# Reading a nanobody interface on ribosomal protein bL21

The target is bL21, a protein of the large subunit of the bacterial ribosome.

Target sequence: MYAILNIGGKSYKISKDSEILVDLREAKEGEKLSFNTVTLFRDEKEIIVGTPYVDKIKVDAKVVDPLVKGEKQTVFKYKSKTNYRVKTGHRQKFTLIKITDIKAAKATAAAE

The binder is a nanobody, numbered sequentially along its chain rather than by an antibody scheme.

Starting sequence: QVQLQESGGGLVQAGGSLRLSCKASGITVRNYDMTWYRQAPGKERELVALILDDGLRVTVDSVKGRFTISRDNVQNTVYLEMNNLKPEDTAVYYCNALRLGSYDGYWGQGTQVTVSS

Folding the sequences together gives this model.
């Protein structure tokens, strides 16, 4: 069982217990997240494709690490007088989340 | 360095046909879910068809029977054969390669398809 999930305009193939890096977001370690932006769901019985989203599927996750820095990139700049390079470090920032469940969403119009 | 390069787009009359290609380098397409998306002006990007890493093919209802996705593992290329094109199929078509747990996967730069009435 897995799904394709859209978070912040980016696509992720995920299953239960997947750990994924997403774009940095304001969150605390252990915070629970829920997503309904599922573009595809597959289990052993069926494949469901969203147009654009599969409304009946919800993905639950928790924040494992609110800030993960990517590989350090070195940026070189020339200074014209000395042929001198200025080195600047940069690291893209992410939030690490763990997928805890992929499940059918209850209809809100249902009794109870 | 991973690259996905779409080609085969263009202008075509309604009822016509096009075949899009997505040539990959730096990855082996057989190991990825390969997806065609499209985006019309002012609309969200939408999934059109995909071929899963186990070879299963999926198309959305709006193009079912008209569009066919295929994969050539020797050429490391994915195709979208589009038949009976309609003005509503007008969009930029993007190829995407995705596998379990990856950040966003890989995207091509897109190829324009324009269907005139």
């Amino acid at each position: 069982m897995y799904a394709i999930l859209n978070i912040g305009g980016k696509s992720y193939k995920i299953s239960k217990d997947s750990e994924i890096l997403v774009d940095l977001r304001e969150a605390k370690e252990g915070e629970k997240l829920s997503f309904n932006t599922v573009t595809l769901f597959r289990d052993e019985k069926e494949i469901i494709v969203g147009t654009p989203y599969v409304d009946k599927i919800k993905v639950d996750a928790k924040v494992v690490d609110p800030l993960v820095k990517g590989e350090k990139q070195t940026v070189f700049k020339y200074k014209s007088k000395t042929n001198y390079r200025v080195k600047t470090g940069h690291r893209q920032k992410f939030t690490l989340i763990k997928i805890t469940d992929i499940k059918a969403a209850k209809a809100t119009a249902a009794a109870e | 360095q991973v690259q996905l390069q779409e080609s085969g787009g263009g202008l075509v009359q309604a009822g016509g046909s096009l075949r899009l290609s997505c040539k990959a380098s730096g990855i082996t397409v057989r190991n990825y879910d390969m997806t065609w998306y499209r985006q019309a002006p002012g609309k969200e990007r939408e999934l059109v068809a995909l071929i899963l890493d186990d070879g299963l093919r999926v198309t959305v209802d709006s193009v079912k029977g008209r569009f066919t996705i295929s994969r050539d593992n020797v050429q490391n290329t994915v195709y979208l054969e589009m038949n009976n094109l309609k003005p509503e199929d007008t969009a930029v078509y993007y190829c995407n390669a995705l596998r379990l747990g990856s950040y966003d996967g890989y995207w091509g730069q897109g190829t324009q398809v324009t269907v005139s009435s």

The site lies mostly on the target's strands. It offers nonpolar side chains such as I4, L40 and I47, the positive charges of K13 and R42, and exposed backbone around S11. Every structure and binding effect here comes from computation, not experiment. Each mutant is made from, and compared with, the current lead, which at first is the starting design.

## D54T

Q: What happens when the binder's D54, in CDR2, becomes threonine?

A: The mutant is predicted to bind worse and is set aside. D54 forms a salt bridge with the target's R42, whereas neutral threonine finds no lasting partner. The lost charge pair is the likely cost.

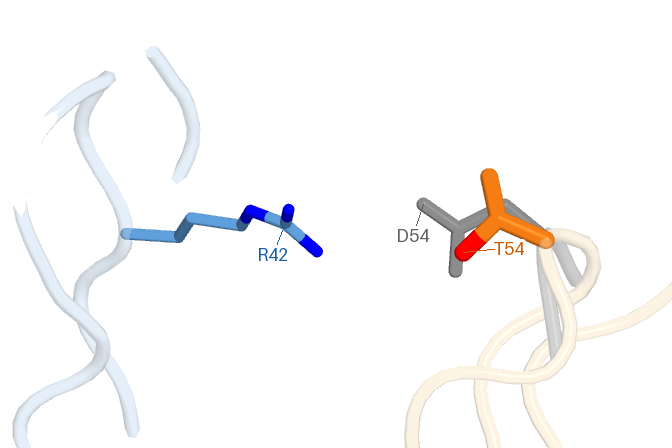
D54T is shown near R42, with the old side chain gray, the new one orange and target residues blue. In every panel, a dashed line is a polar contact in that particular model; some don't hold up in repeat predictions, and the text doesn't count them.

## G105E

Q: How does CDR3 respond to G105E?

A: Predicted binding is worse, so glycine stays. G105 only grazes the target's S11, while glutamate lies against it and hydrogen bonds to it. But the binder's L98, L100 and G101 lose contacts with the target's Y12, I14 and K13, respectively. Making room for a side chain seems to disturb the rest of the loop.

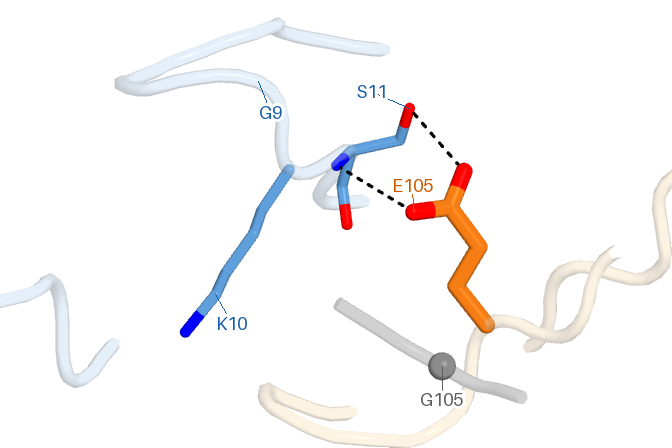
G105E is shown with the target's G9, K10 and S11.

## Y103M

Q: What does Y103M, also in CDR3, do?

A: It is predicted to bind worse and is dropped. The tyrosine touches the target's K10, Y12, V22, D23 and F94, and hydrogen bonds to D23. Methionine reaches just L21 and F94, and that smaller footprint may explain the loss in this lead.

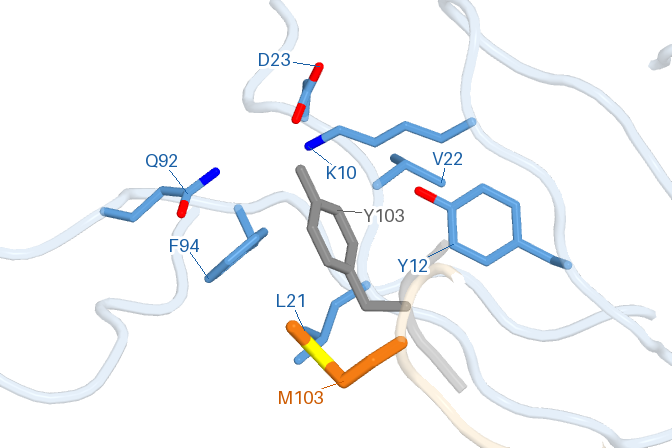
Y103M is shown with target residues including Y12, L21, D23 and F94.

## D33G

Q: What follows from D33G in CDR1?

A: The mutant is predicted to bind far worse, and D33 stays. The aspartate rests against the target's K13 and forms a salt bridge with it. With glycine, the nanobody cannot be placed reliably on the target, which suggests that this pair anchors the complex.

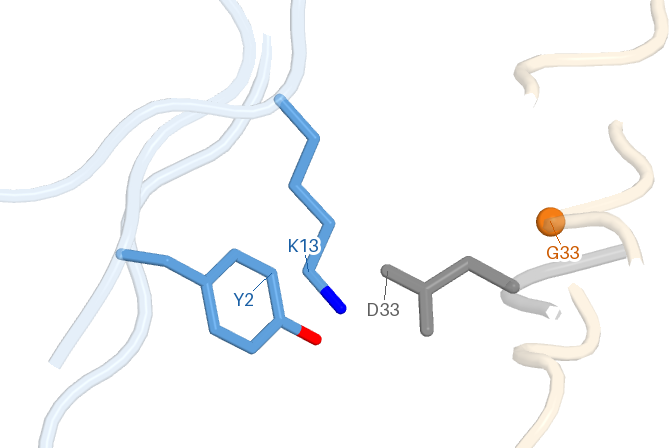
D33G is shown with the target's Y2 and K13.

## L100F

Q: How does L100F in CDR3 fare?

A: It is predicted to bind better and becomes the current lead. Leucine touches the target's K13 and I14; phenylalanine keeps both and reaches Y2, probably because its ring covers more surface. The binder's V58 and V60 also gain contact with the target's V49 and T51, although G101 loses its backbone hydrogen bond to K13.

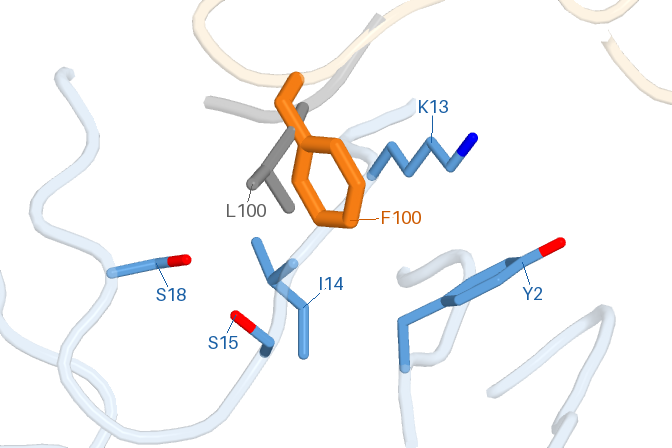
L100F is shown with target residues including Y2, K13 and I14.

## G101N

Q: What about G101N, one position along CDR3?

A: Predicted binding is about the same, so the lead stands. Glycine only brushes the target's K13, while asparagine restores the backbone hydrogen bond there and adds a bond to S18. Polar groups give up water to form such bonds, which may cancel the benefit.

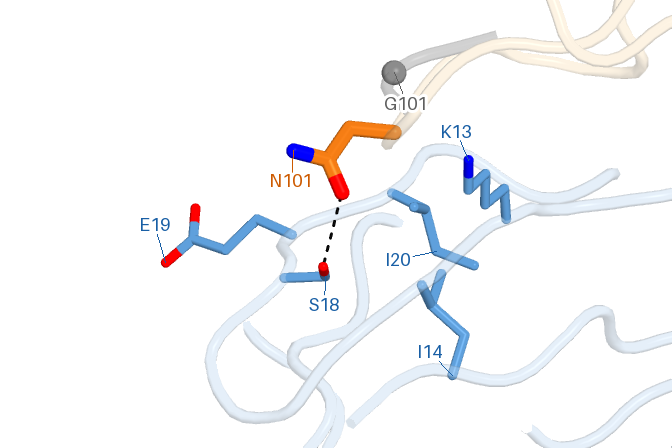
G101N is shown with target residues including K13 and S18.

## D33E and V58L

Q: What happens with D33E in CDR1 and V58L in CDR2 together?

A: This mutant is predicted to bind far worse, and neither substitution is kept. E33 hydrogen bonds to the target's Y2 but lacks the aspartate's salt bridge with K13. L58 touches the target's I47 and V49, as valine does. The missing bridge is a suspect, but this mutant cannot apportion the blame.

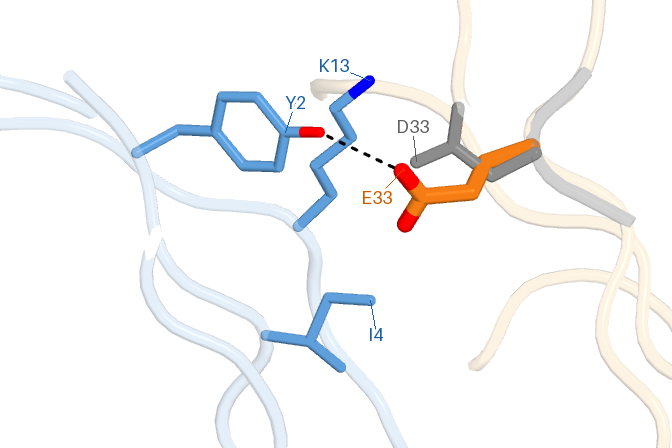
The pair's D33E substitution is shown with the target's Y2, I4 and K13.

## D33E

Q: And D33E on its own?

A: It is predicted to bind worse, so aspartate remains. Here glutamate keeps the salt bridge with the target's K13 and also touches and hydrogen bonds to Y2, while the target's V49 passes from the binder's V58 to V60. The extra length may shift how the nanobody sits. The larger loss in the double mutant suggests that V58L adds harm in that setting.

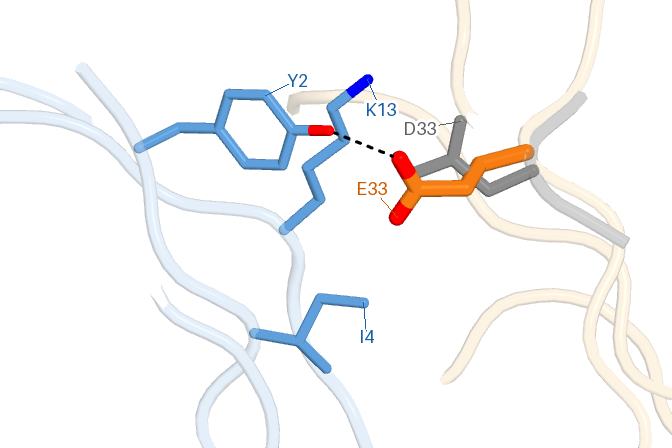
D33E alone is shown with the target's Y2, I4 and K13.

## D104P

Q: What comes of D104P in CDR3?

A: The mutant is predicted to bind better and takes over as the current lead. Aspartate touches the target's K10 and hydrogen bonds to the backbone of S11. Proline gives up that bonding and sits against K10 and Y12, so a compact nonpolar residue may suit this spot.

Elsewhere, the binder's E44, E46 and N96 gain contacts with the target's Y53, P52 and S11, while V58, V60 and Y103 lose theirs with V49, T51 and K10. The gain need not be purely local.

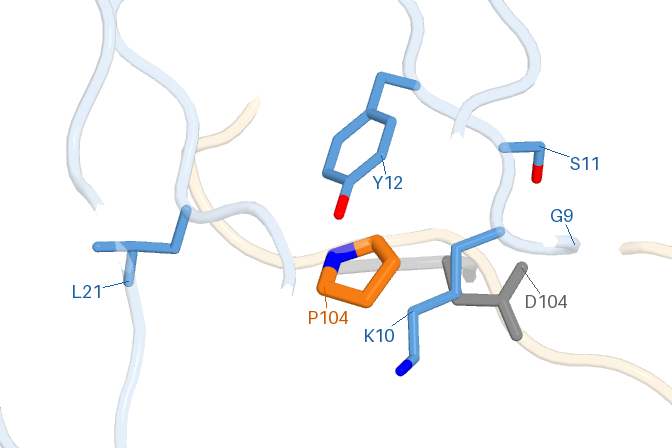
D104P is shown with target residues including K10, S11 and Y12.

## L98V

Q: What does L98V do in CDR3?

A: Predicted binding hardly changes, and leucine stays in the lead. Valine retains the target's I4, S11 and K13 but lets go of Y12. Meanwhile the binder's framework Y37 meets the target's T39 and hydrogen bonds to it, perhaps balancing the loss.

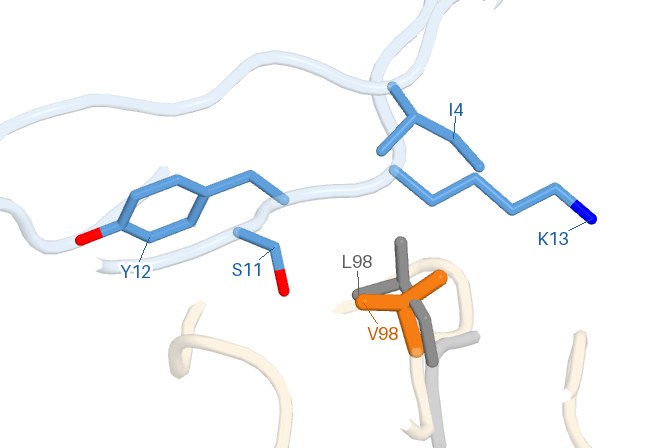
L98V is shown with the target's I4, S11, Y12 and K13.

## L52R

Q: How does CDR2 respond to L52R?

A: The mutant is predicted to bind about as well and is not adopted. Leucine leans on the target's R42; arginine hydrogen bonds to Y2 but brings its positive charge close to R42. The binder's D54 loses its salt bridge, and L50 and L56 lose their contacts. New framework contacts, from Y37 to the target's T39 and from L47 to its L40, may compensate.

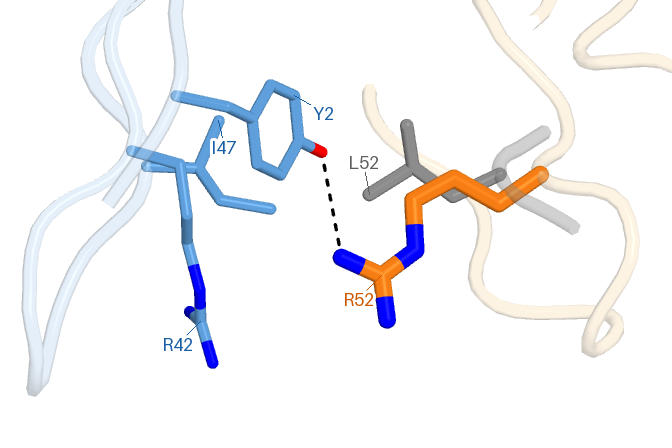
L52R is shown with the target's Y2, R42 and I47.

## G101N with P104 present

Q: What does G101N do in the lead that carries P104?

A: Predicted binding is again about level, and glycine is retained. G101 now skims the target's E19 and I20, and asparagine skims only I20. The hydrogen bond from the binder's Y37 to the target's T39 reappears, but position 101 itself seems to contribute little.

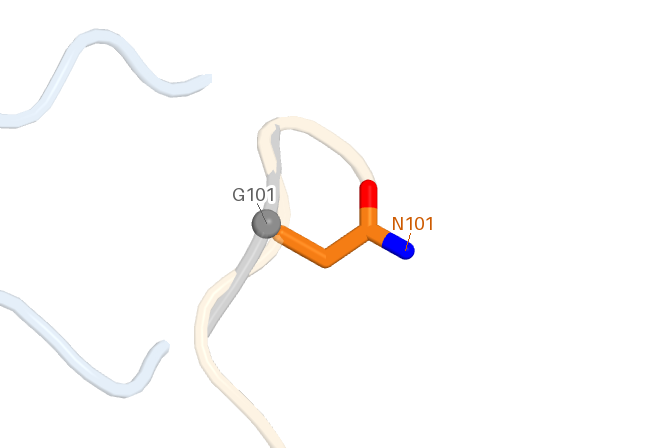
G101N is shown with no target residue close enough to be drawn.

## F100G

Q: What is the effect of F100G in CDR3?

A: Binding is predicted to be worse, so phenylalanine stays. Its ring covers the target's Y2, K13 and I14, whereas glycine hardly reaches K13. Together with the leucine result, this suggests that the position rewards a large nonpolar surface.

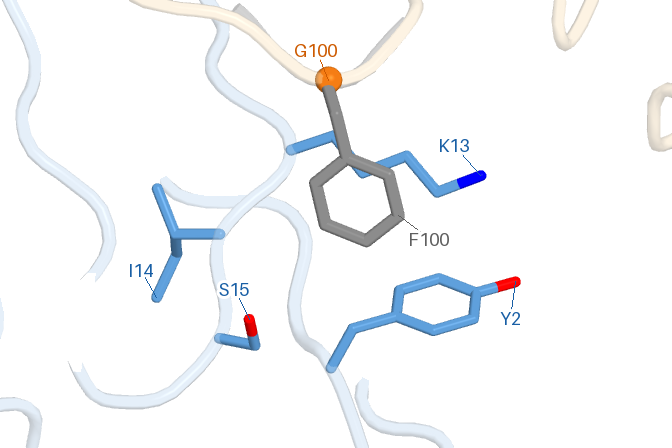
F100G is shown with the target's Y2, K13, I14 and S15.

## L52F and L98V

Q: What happens when L52F in CDR2 is combined with L98V in CDR3?

A: The pair is predicted to bind better, and both substitutions enter the current lead. Where leucine touches only the target's R42, F52 spans Y2, L40, R42 and I47. V98 again keeps I4, S11 and K13 without Y12. The binder's Y37 engages the target's T39, and its L47 replaces L50 against the target's L40.

Since L98V alone makes little difference to the same lead, the new ring is the likelier source of the gain, though the substitutions may cooperate.

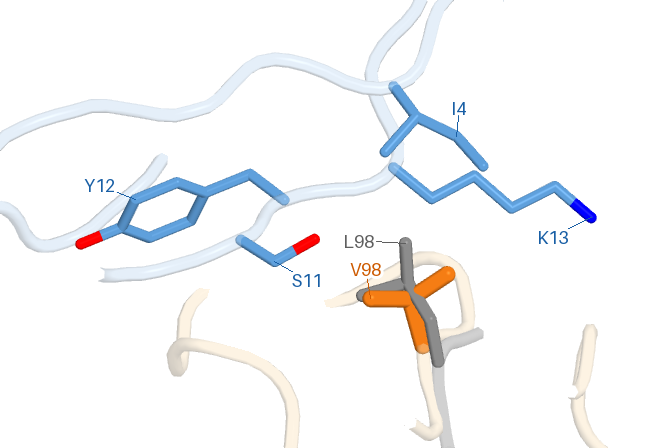
The pair's L98V substitution is shown with the target's I4, S11, Y12 and K13.

## G105N

Q: How does G105N in CDR3 turn out?

A: It is predicted to bind far worse and is discarded. In this lead, G105 makes a backbone-to-backbone hydrogen bond with the target's S11. Asparagine touches K10 and S11 and bonds to the S11 backbone, but the binder's Y37, V98 and F100 lose close contact with the target's T39, I4 and S15. As with glutamate, a side chain here appears to unseat other residues.

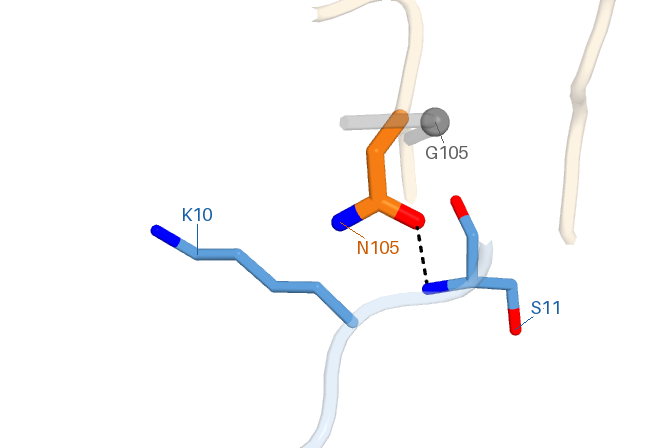
G105N is shown with the target's K10 and S11.

## Y103I

Q: What does Y103I do in CDR3?

A: Predicted binding is essentially unchanged, and tyrosine is kept. Y103 now lies against the target's L21 and F94 and hydrogen bonds to the backbone of E71. Isoleucine merely brushes Y12, and the binder's S102 loses its bond to the target's E19. The contacts do not explain why this is tolerated when methionine is not, though the two are tested in different leads.

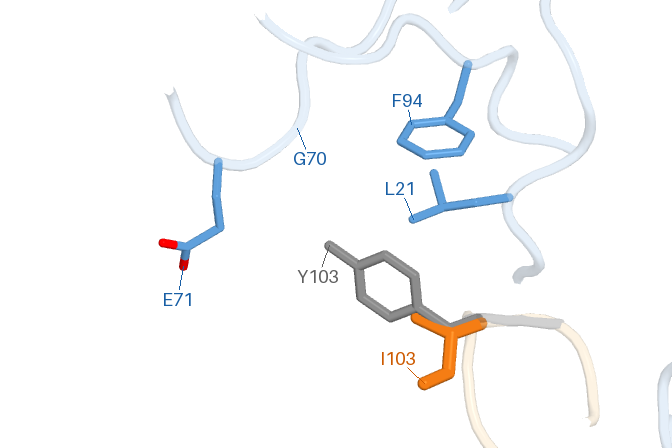
Y103I is shown with the target's L21, G70, E71 and F94.

## D54E and P104A

Q: What follows from D54E in CDR2 together with P104A in CDR3?

A: The mutant is predicted to bind about the same, so neither is carried forward. Glutamate preserves the salt bridge with the target's R42, and alanine touches K10 and Y12 as proline does. The binder's D53 loses its bridge to the target's K13, and L56 leaves I47. Barring opposing effects, charge seems to matter more than length at 54, and proline's ring seems dispensable at 104.

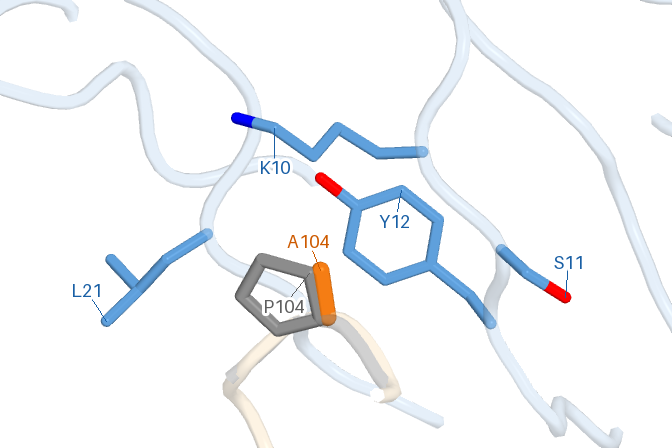
The pair's P104A substitution is shown with the target's K10, S11, Y12 and L21.

## L56V

Q: How does L56V in CDR2 fare?

A: There is little change in predicted binding, and the lead stands. Leucine rests on the target's I47, while the shorter valine only grazes R42 and I47. This contact probably adds little, perhaps because the binder's F52 and V58 also cover I47.

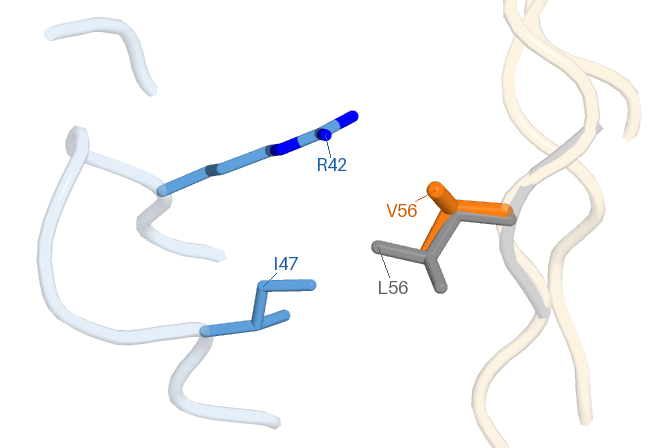
L56V is shown with the target's R42 and I47.

## F52Y

Q: What happens with F52Y in CDR2?

A: The mutant is predicted to bind worse, so phenylalanine remains. Tyrosine keeps the target's Y2, L40 and R42 but loses I47. The binder's D53, L56 and V58 also lose contacts with the target's K13, I47 and V49. Since arginine is tolerated in an earlier lead, polarity alone is an unlikely cause; the hydroxyl on a rigid ring may instead displace CDR2.

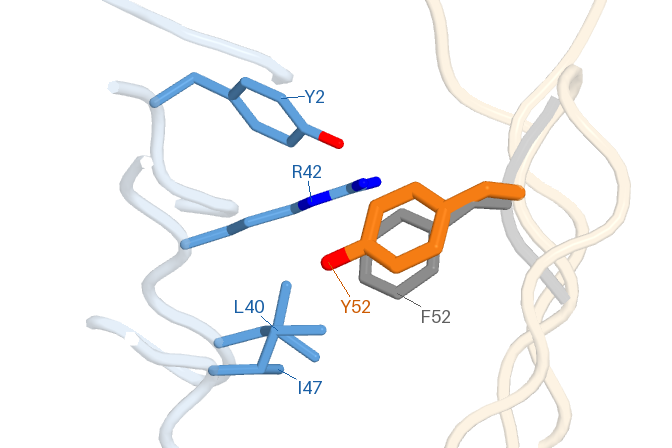
F52Y is shown with the target's Y2, L40, R42 and I47.

## What bL21 asks of a binder

The best design carries L52F, L98V, L100F and D104P. It is predicted to bind far better than the starting design, with a confidently modelled interface.

Final sequence: QVQLQESGGGLVQAGGSLRLSCKASGITVRNYDMTWYRQAPGKERELVALIFDDGLRVTVDSVKGRFTISRDNVQNTVYLEMNNLKPEDTAVYYCNAVRFGSYPGYWGQGTQVTVSS

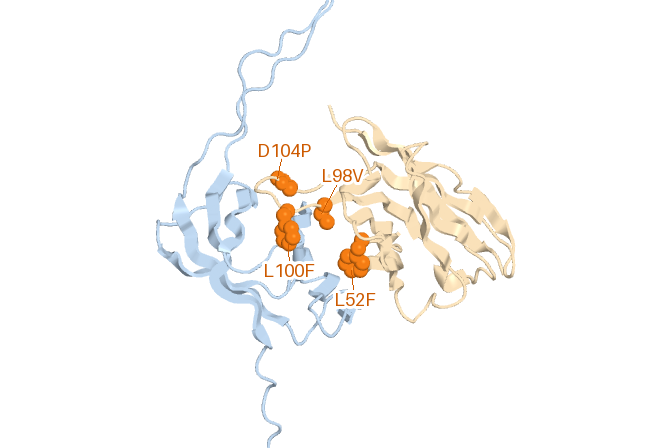
The final complex is shown with the target pale blue, the binder pale orange and the side chains that differ from the start as orange spheres.

The predictions favor acidic binder residues opposite the target's positive charges: aspartate specifically at 33, facing K13, and aspartate or possibly glutamate at 54, facing R42. They favor phenylalanine at 100, over the target's Y2, K13 and I14, and apparently at 52, over Y2, L40, R42 and I47. In CDR3, they favor a compact nonpolar residue at 104, against the target's K10 and Y12, and glycine at 105, beside the S11 backbone.

Leucine or valine serves at binder positions 56 and 98, and glycine or asparagine at 101. Tyrosine is a reasonable choice at 103, where replacements give mixed results.

The changes to avoid, by these predictions, are removing or lengthening D33, neutralizing D54, stripping the ring from 100, placing tyrosine at 52 and adding a side chain at 105. An extra hydrogen bond is no assurance of better predicted binding, especially when neighboring residues lose their hold on the target.